A helix-borne phenylalanine, with a loop rich in aromatic side chains nearby, marks the site considered here on the sigma-24 subunit of RNA polymerase from the Terrabacteria group. The binder is a nanobody. All structures and binding outcomes that follow are computed, and none has been measured.

The target, possibly a single domain of the protein: MALLQRYMDAVARVDIDAMVELVREDVVLTMPPNPFWFTSRDAMFAFIRPNLDPASPMFVGHWRTLPVRVNGQLGMAGYLQRPGTSVFRAQLIDVLRIEDGRVAQITTFEPHLFPAFGLPMTL

The starting nanobody: EVQLVESGGGLVQPGGSLRLSCAASGRTFGTLILGWYRQAPGKGRELVAGINIIFSSTGYADSVKGRFTISRDNAKNTLYLQMNSLRPEDTAVYYCAFILNEPEGGKYVNKDYWGQGTLVTVSS

Modelled complex:
Amino acid sequence: MALLQRYMDAVARVDIDAMVELVREDVVLTMPPNPFWFTSRDAMFAFIRPNLDPASPMFVGHWRTLPVRVNGQLGMAGYLQRPGTSVFRAQLIDVLRIEDGRVAQITTFEPHLFPAFGLPMTL
Amino acid sequence: EVQLVESGGGLVQPGGSLRLSCAASGRTFGTLILGWYRQAPGKGRELVAGINIIFSSTGYADSVKGRFTISRDNAKNTLYLQMNSLRPEDTAVYYCAFILNEPEGGKYVNKDYWGQGTLVTVSS
């Protein structure tokens, strides 16, 4: 529980400093089938930070999270409420590989997979 | 490498319109964010409008919402900024930027590519 719950809580409250502390410097983030491949914590958060900062023009909105298991691995289903809307819509599933108490790998999947895990498409 | 060339700047009266273009050449595969930034004299560079590829969404600075529209033409590899109801405070050098996730030395890195800028002057 502990690491996954801390990850989910940090995402939900947009606590970027907490998210950085939970992730290894050499983390790998991929987003199949997209070609993106982030191979360091610095590169990952350089991309993520503008999307999560409410002061940023690129702010994507507010998040709610649910835990999920994907082939025995720990995961987080993320729901996004875009600015000006009231509904949290399925956005992504992050599957985590944990090493030595920190996130070593994140694989981010598209929301079309939500029904396969019994997850609602909206909250 | 990616090269970006802005065009469409010029002198316009308050209330007028301009359309900026940013033609991209080279490999733009792996584009994460496309954006327009501006820098007024004596001020820092600020994001005006952006497209987030992963979230398929657009974002605008509060100062330009409802007046500016960002768009792109993938076939022409060109990013646009339609600027309407222009005000003197919109006077600045406008830059386009592409942020790419691309391979380097056996790893992937994020790289920012910038155009040289195009001047927009809004004055009566």
């Amino acid at each position: 529980m502990a690491l996954l719950q801390r990850y989910m809580d940090a995402v939900a409250r947009v606590d970027i400093d907490a998210m950085v502390e939970l992730v290894r410097e050499d983390v790998v983030l991929t987003m199949p089938p997209n070609p993106f491949w982030f191979t360091s914590r610095d590169a990952m958060f350089a991309f993520i930070r503008p999307n999560l900062d409410p002061a940023s023009p690129m702010f994507v909105g507010h998040w709610r999270t649910l835990p999920v298991r994907v082939n025995g691995q720990l995961g987080m289903a993320g729901y996004l409420q875009r600015p000006g809307t009231s509904v949290f819509r399925a956005q992504l599933i992050d599957v985590l590989r944990i090493e030595d108490g920190r996130v070593a790998q994140i694989t981010t999947f598209e929301p079309h997979l939500f029904p396969a895990f019994g997850l609602p498409m909206t909250l | 490498e990616v090269q970006l060339v802005e065009s469409g700047g010029g002198l316009v009266q308050p209330g007028g319109s301009l359309r900026l273009s940013c033609a991209a050449s080279g490999r733009t595969f792996g584009t994460l964010i496309l954006g327009w930034y501006r820098q007024a004299p004596g001020k820092g560079r600020e994001l005006v409008a952006g497209i987030n590829i992963i979230f398929s969404s657009t974002g605008y600075a509060d100062s330009v919402k409802g007046r500016f529209t960002i768009s792109r033409d993938n076939a022409k590899n060109t990013l646009y900024l339609q600027m309407n109801s222009l005000r003197p405070e919109d006077t600045a050098v406008y830059y386009c930027a592409f942020i790419l996730n691309e391979p380097e030395g056996g790893k992937y890195v994020n790289k920012d590519y910038w155009g040289q800028g195009t001047l927009v002057t809004v004055s009566s």

Each chain is numbered sequentially, without an antibody numbering scheme. The phenylalanine is the target's F47, and the loop runs from P35 to T39. Mutations are always in the binder, and each design is built on and compared with the best so far, the incumbent.

N101D+Y108W, in CDR3, is predicted to be severely damaging. In the incumbent, N101 lies against the target's F36 and F38 and hydrogen-bonds to the backbone of W37, while Y108 rests on W37. The mutant has no reliable binding pose. Aspartate lacks the amide's hydrogen-bond donor and brings charge to an aromatic surface, a plausible cause, though tryptophan's bulk may contribute.

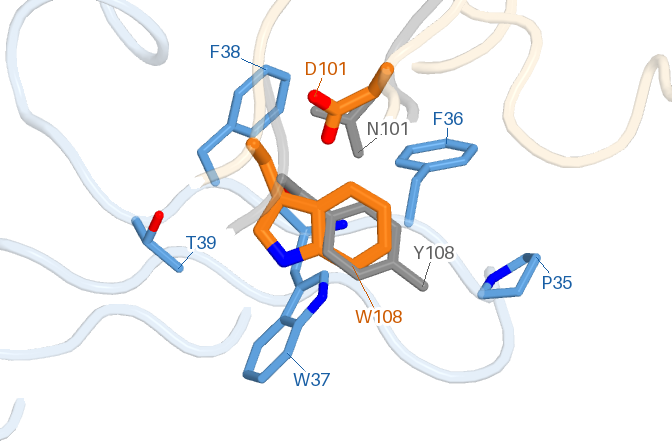
N101D+Y108W beside the target's P35 to T39, with old side chains gray, new ones orange and target residues blue. Dashes in these pictures mark polar contacts in a single prediction; only those that persist from model to model count as bonds in the text.

With G30N+S56K, in CDR1 and CDR2, the modelled interface improves. Both new side chains are peripheral: N30 brushes the target's P35 and F36, and K56 grazes R82. Elsewhere, the binder's I33 and N52 gain contact with F47, while its F55 leaves Q91. The benefit may be indirect and cannot be assigned to either mutation. This design becomes the incumbent.

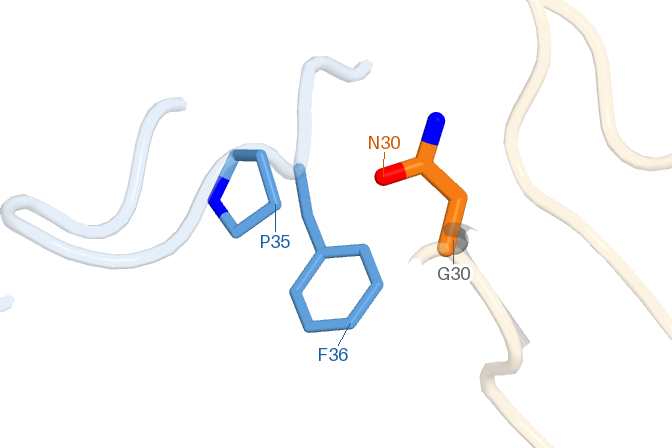
G30N near the target's P35 and F36.

N52K+K107T is expected to reduce affinity sharply. N52, in CDR2, had touched the target's F47 and hydrogen-bonded to N51, whereas K107, in CDR3, only skimmed T39. No dependable pose remains. Lysine may be unable to reproduce the asparagine's interactions, but the two mutations cannot be separated.

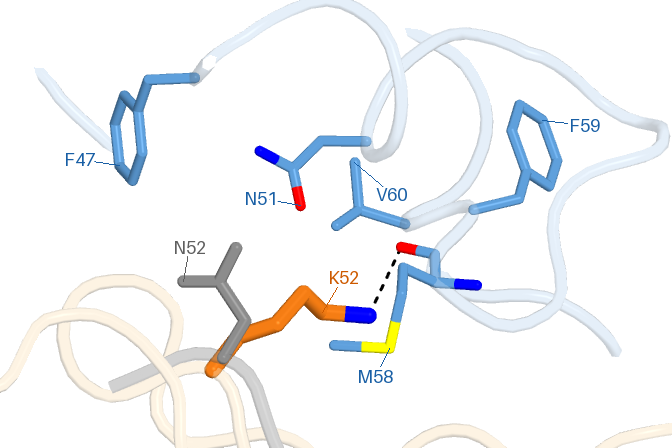
N52K with the target's F47, N51 and M58 to V60.

The CDR2 pair G50P+S57D is predicted to be harmful. Both positions had made only glancing contact. Now the proline presses against the target's P57 and M58, and the aspartate forms a salt bridge with R82, but the binder's N52 loses F47. Proline's restricted backbone may distort CDR2 enough to outweigh the added contacts.

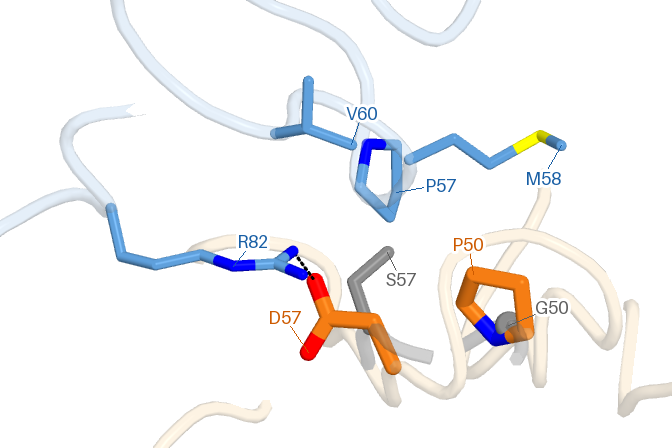
G50P+S57D with the target's P57, M58, V60 and R82.

The modelled interface deteriorates drastically with N101F+K107H, in CDR3, and no credible pose is found. Phenylalanine might seem suited to the target's neighbouring F36, but it cannot make a side-chain hydrogen bond to the backbone of W37. Both replacements of N101 fare badly, suggesting that its amide matters, although each comes with another mutation and K107 is also implicated twice.

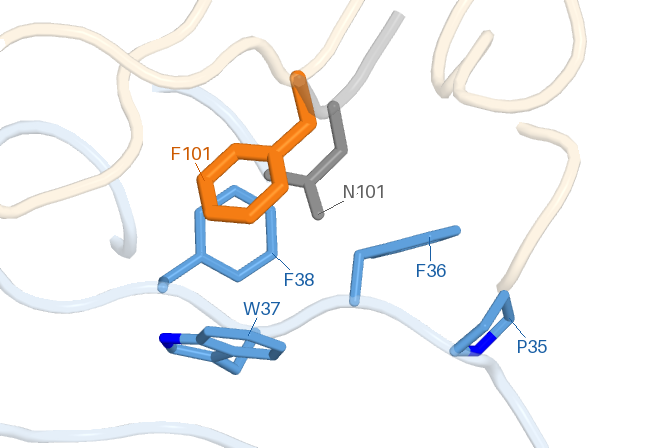
N101F beside the target's P35 to F38.

I51V, in CDR2, is predicted to be tolerated, with no real gain. Either side chain merely grazes the target's M58, so removing a methyl group probably costs little. The incumbent stays.

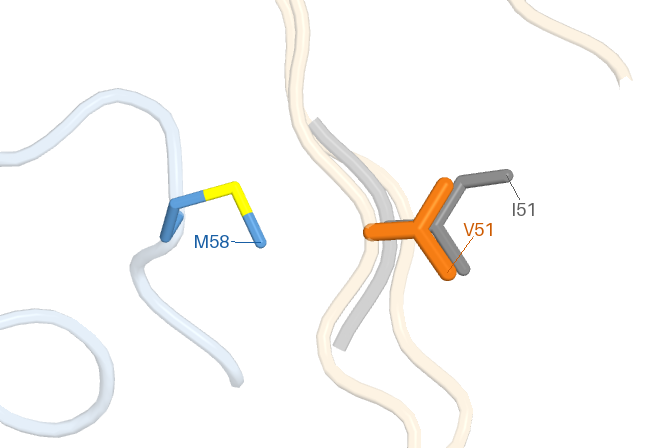
I51V and the target's M58.

I54E+N110D is predicted to be very harmful. I54, in CDR2, had nestled among the target's M31, F36 and F47, and N110, in CDR3, had hydrogen-bonded to the backbone of A43. The model can no longer place the binder with confidence. Burying a carboxylate in a hydrophobic patch is costly, and aspartate cannot donate the amide's hydrogen bond; either could be responsible.

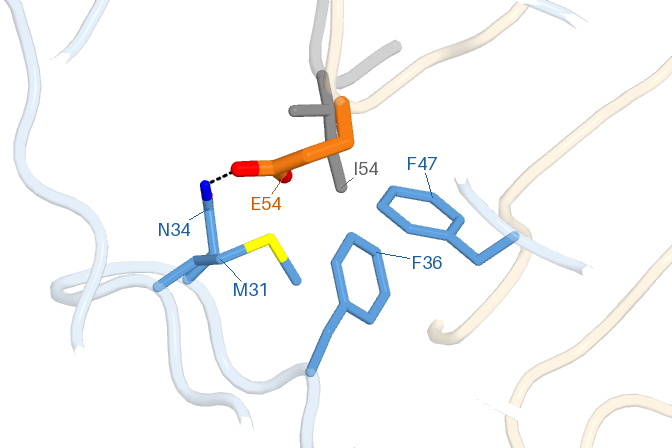
I54E among the target's M31, N34, F36 and F47.

T31I+F55L is expected to reduce affinity. Position 31, in CDR1, hardly meets the target's F36 before or after. In CDR2, F55 had reached F47, N51, V60 and W63, of which leucine keeps only N51, although the backbone hydrogen bond to R82 survives. Losing the ring's broad surface is the likelier explanation.

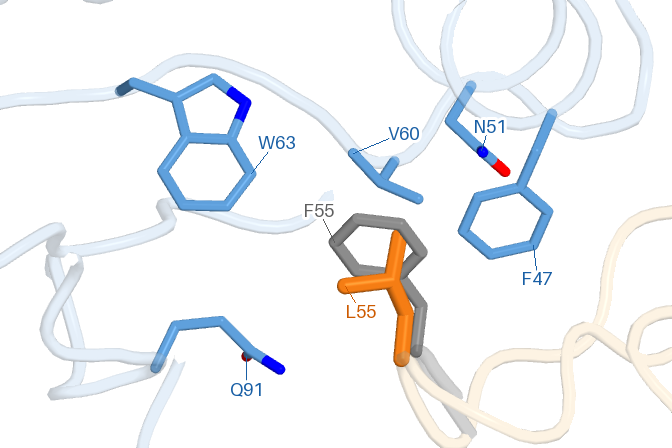
F55L with the target's F47, N51, V60, W63 and Q91.

G59F, at the end of CDR2, is predicted to be damaging. The new ring lies on the target's P57 and M58, which glycine only brushed. However, the binder's framework L47 loses M58, N52 loses the target's F47, and N110 loses its bond to A43. The added bulk seems to shift the binder away from existing contacts.

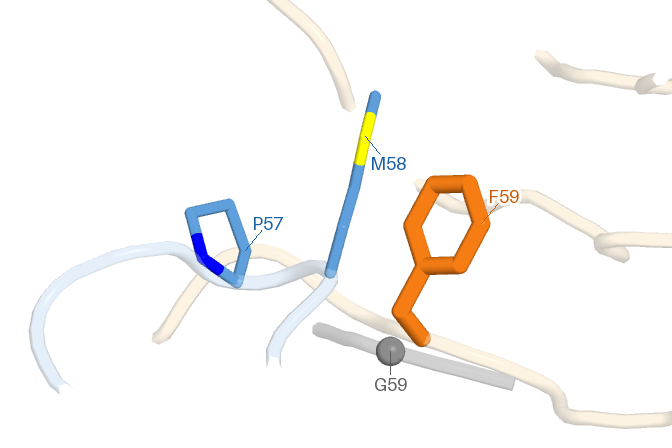
G59F beside the target's P57 and M58.

I33A, in CDR1, is predicted to be advantageous and is carried forward. Isoleucine had leaned on the target's F47, while alanine makes no consistent contact. The contacts do not explain the gain, though a smaller side chain may relieve crowding.

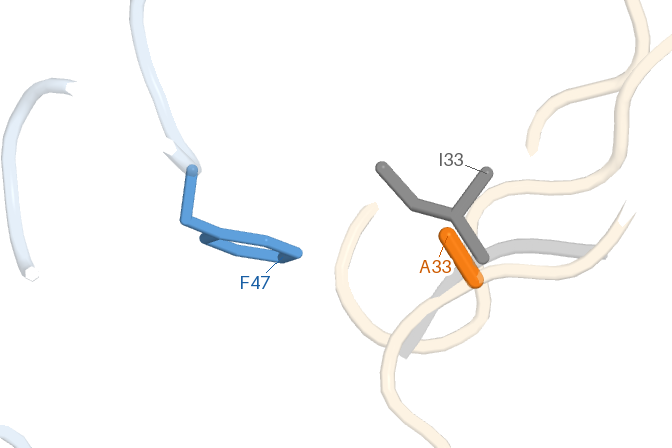
I33A and the target's F47.

With L32I+F55V, the modelled interface deteriorates. Position 32, in CDR1, still meets the target's F36, F38 and F47, and the binder's I54 gains F38. Valine at 55, however, loses V60, W63 and the backbone bond to R82, and scarcely reaches N51. As with leucine, a smaller aliphatic side chain appears a poor substitute for the ring, though neither is tested alone.

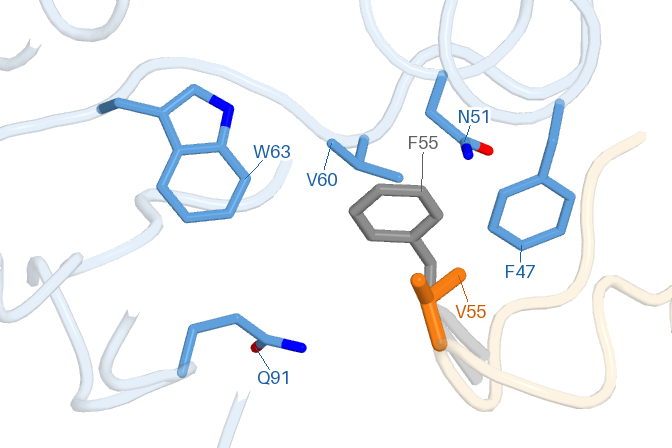
F55V with the target's F47, N51, V60, W63 and Q91.

I51Q+Y108R is predicted to be harmless but no improvement, and is not kept. Glutamine in CDR2 skims the target's M58 as isoleucine did. In CDR3, arginine preserves tyrosine's contacts with W37 and T39, including the backbone hydrogen bond to T39. Its long chain and flat guanidinium can evidently stand in for the ring.

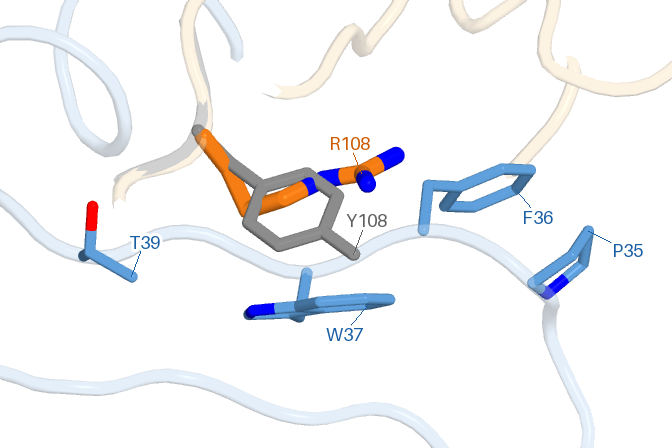
Y108R with the target's P35, F36, W37 and T39.

T58K, in CDR2, is expected to leave affinity essentially unchanged. Threonine had only a fleeting contact with the target's M58, and lysine has no lasting one, probably facing solvent. The incumbent stands.

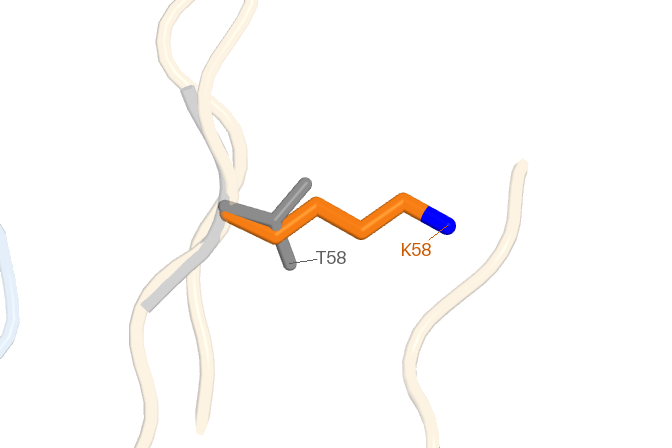
T58K, with no target residue close enough to be drawn.

L32F+G59R is predicted to be highly damaging. Phenylalanine in CDR1 meets the target's F36, F38 and F47, as leucine did. Arginine in CDR2 lies along the target's P57 to F59 and hydrogen-bonds to the backbone there. Other contacts also appear, yet the binder's N52 again loses F47. The echo of G59F suggests that bulk at 59 displaces the binder, although the larger residue at 32 may add crowding.

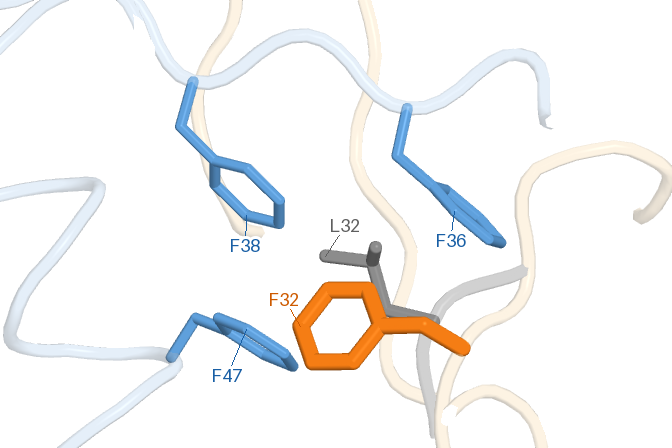
L32F among the target's F36, F38 and F47.

N52R, in CDR2, is expected to enhance affinity and becomes the incumbent. Arginine keeps asparagine's contact with the target's F47 and its hydrogen bond to N51, then extends to P50 and M58 and bonds to the backbone of F47. The binder's A33, I53 and I54 gain contacts with F47, F36 and F38, respectively, while N110 gives up A43. Positive charge is therefore acceptable here, and the guanidinium's several donors may offer what lysine, tried only alongside K107T, could not.

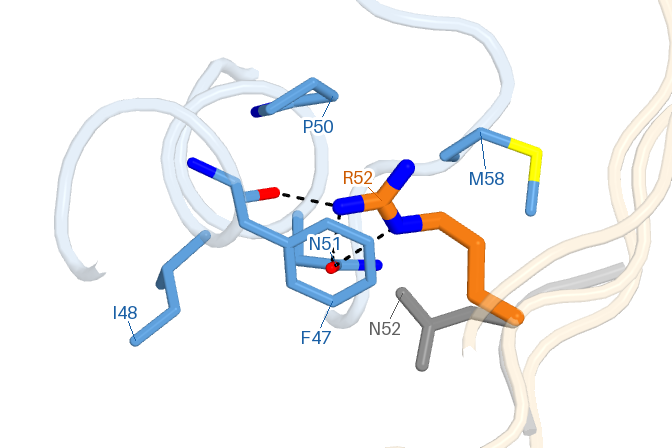
N52R with the target's F47, I48, P50, N51 and M58.

The best design overall carries G30N+I33A+N52R+S56K. Its interface is modelled with confidence and is predicted to be far better than that of the starting nanobody.

Its sequence: EVQLVESGGGLVQPGGSLRLSCAASGRTFNTLALGWYRQAPGKGRELVAGIRIIFKSTGYADSVKGRFTISRDNAKNTLYLQMNSLRPEDTAVYYCAFILNEPEGGKYVNKDYWGQGTLVTVSS

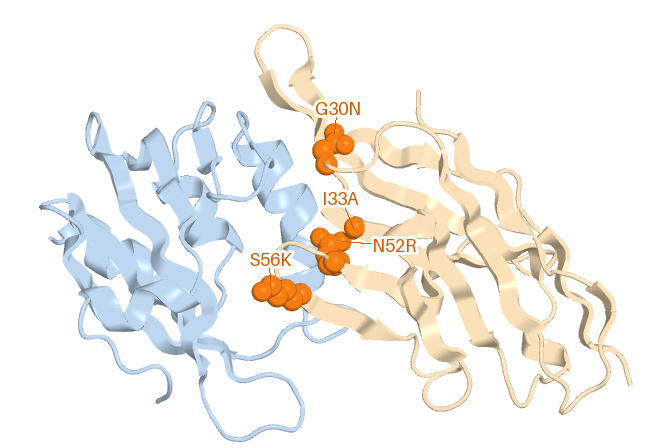
The final complex, with the target pale blue, the binder pale orange and side chains that differ from the start as orange spheres.

The predictions favor a binder that surrounds the target's F36, F38 and F47 with aliphatic side chains, here L32 and I54, beside a small alanine at 33. They favor arginine at 52 to hydrogen-bond with the target's F47 backbone and N51, and an aromatic ring at 55 to reach V60 and W63. Along the target's W37 to T39, they support keeping N101 and either tyrosine or arginine at 108. Binder positions 51 and 58 accept the changes tried. Bulk at 59 is best avoided, as are, on the evidence of paired mutations only, proline at 50, negative charge at 54, smaller residues at 55 and replacement of N101 or K107. In these models, new contacts at the rim do not repay a loosened hold on the target's F47.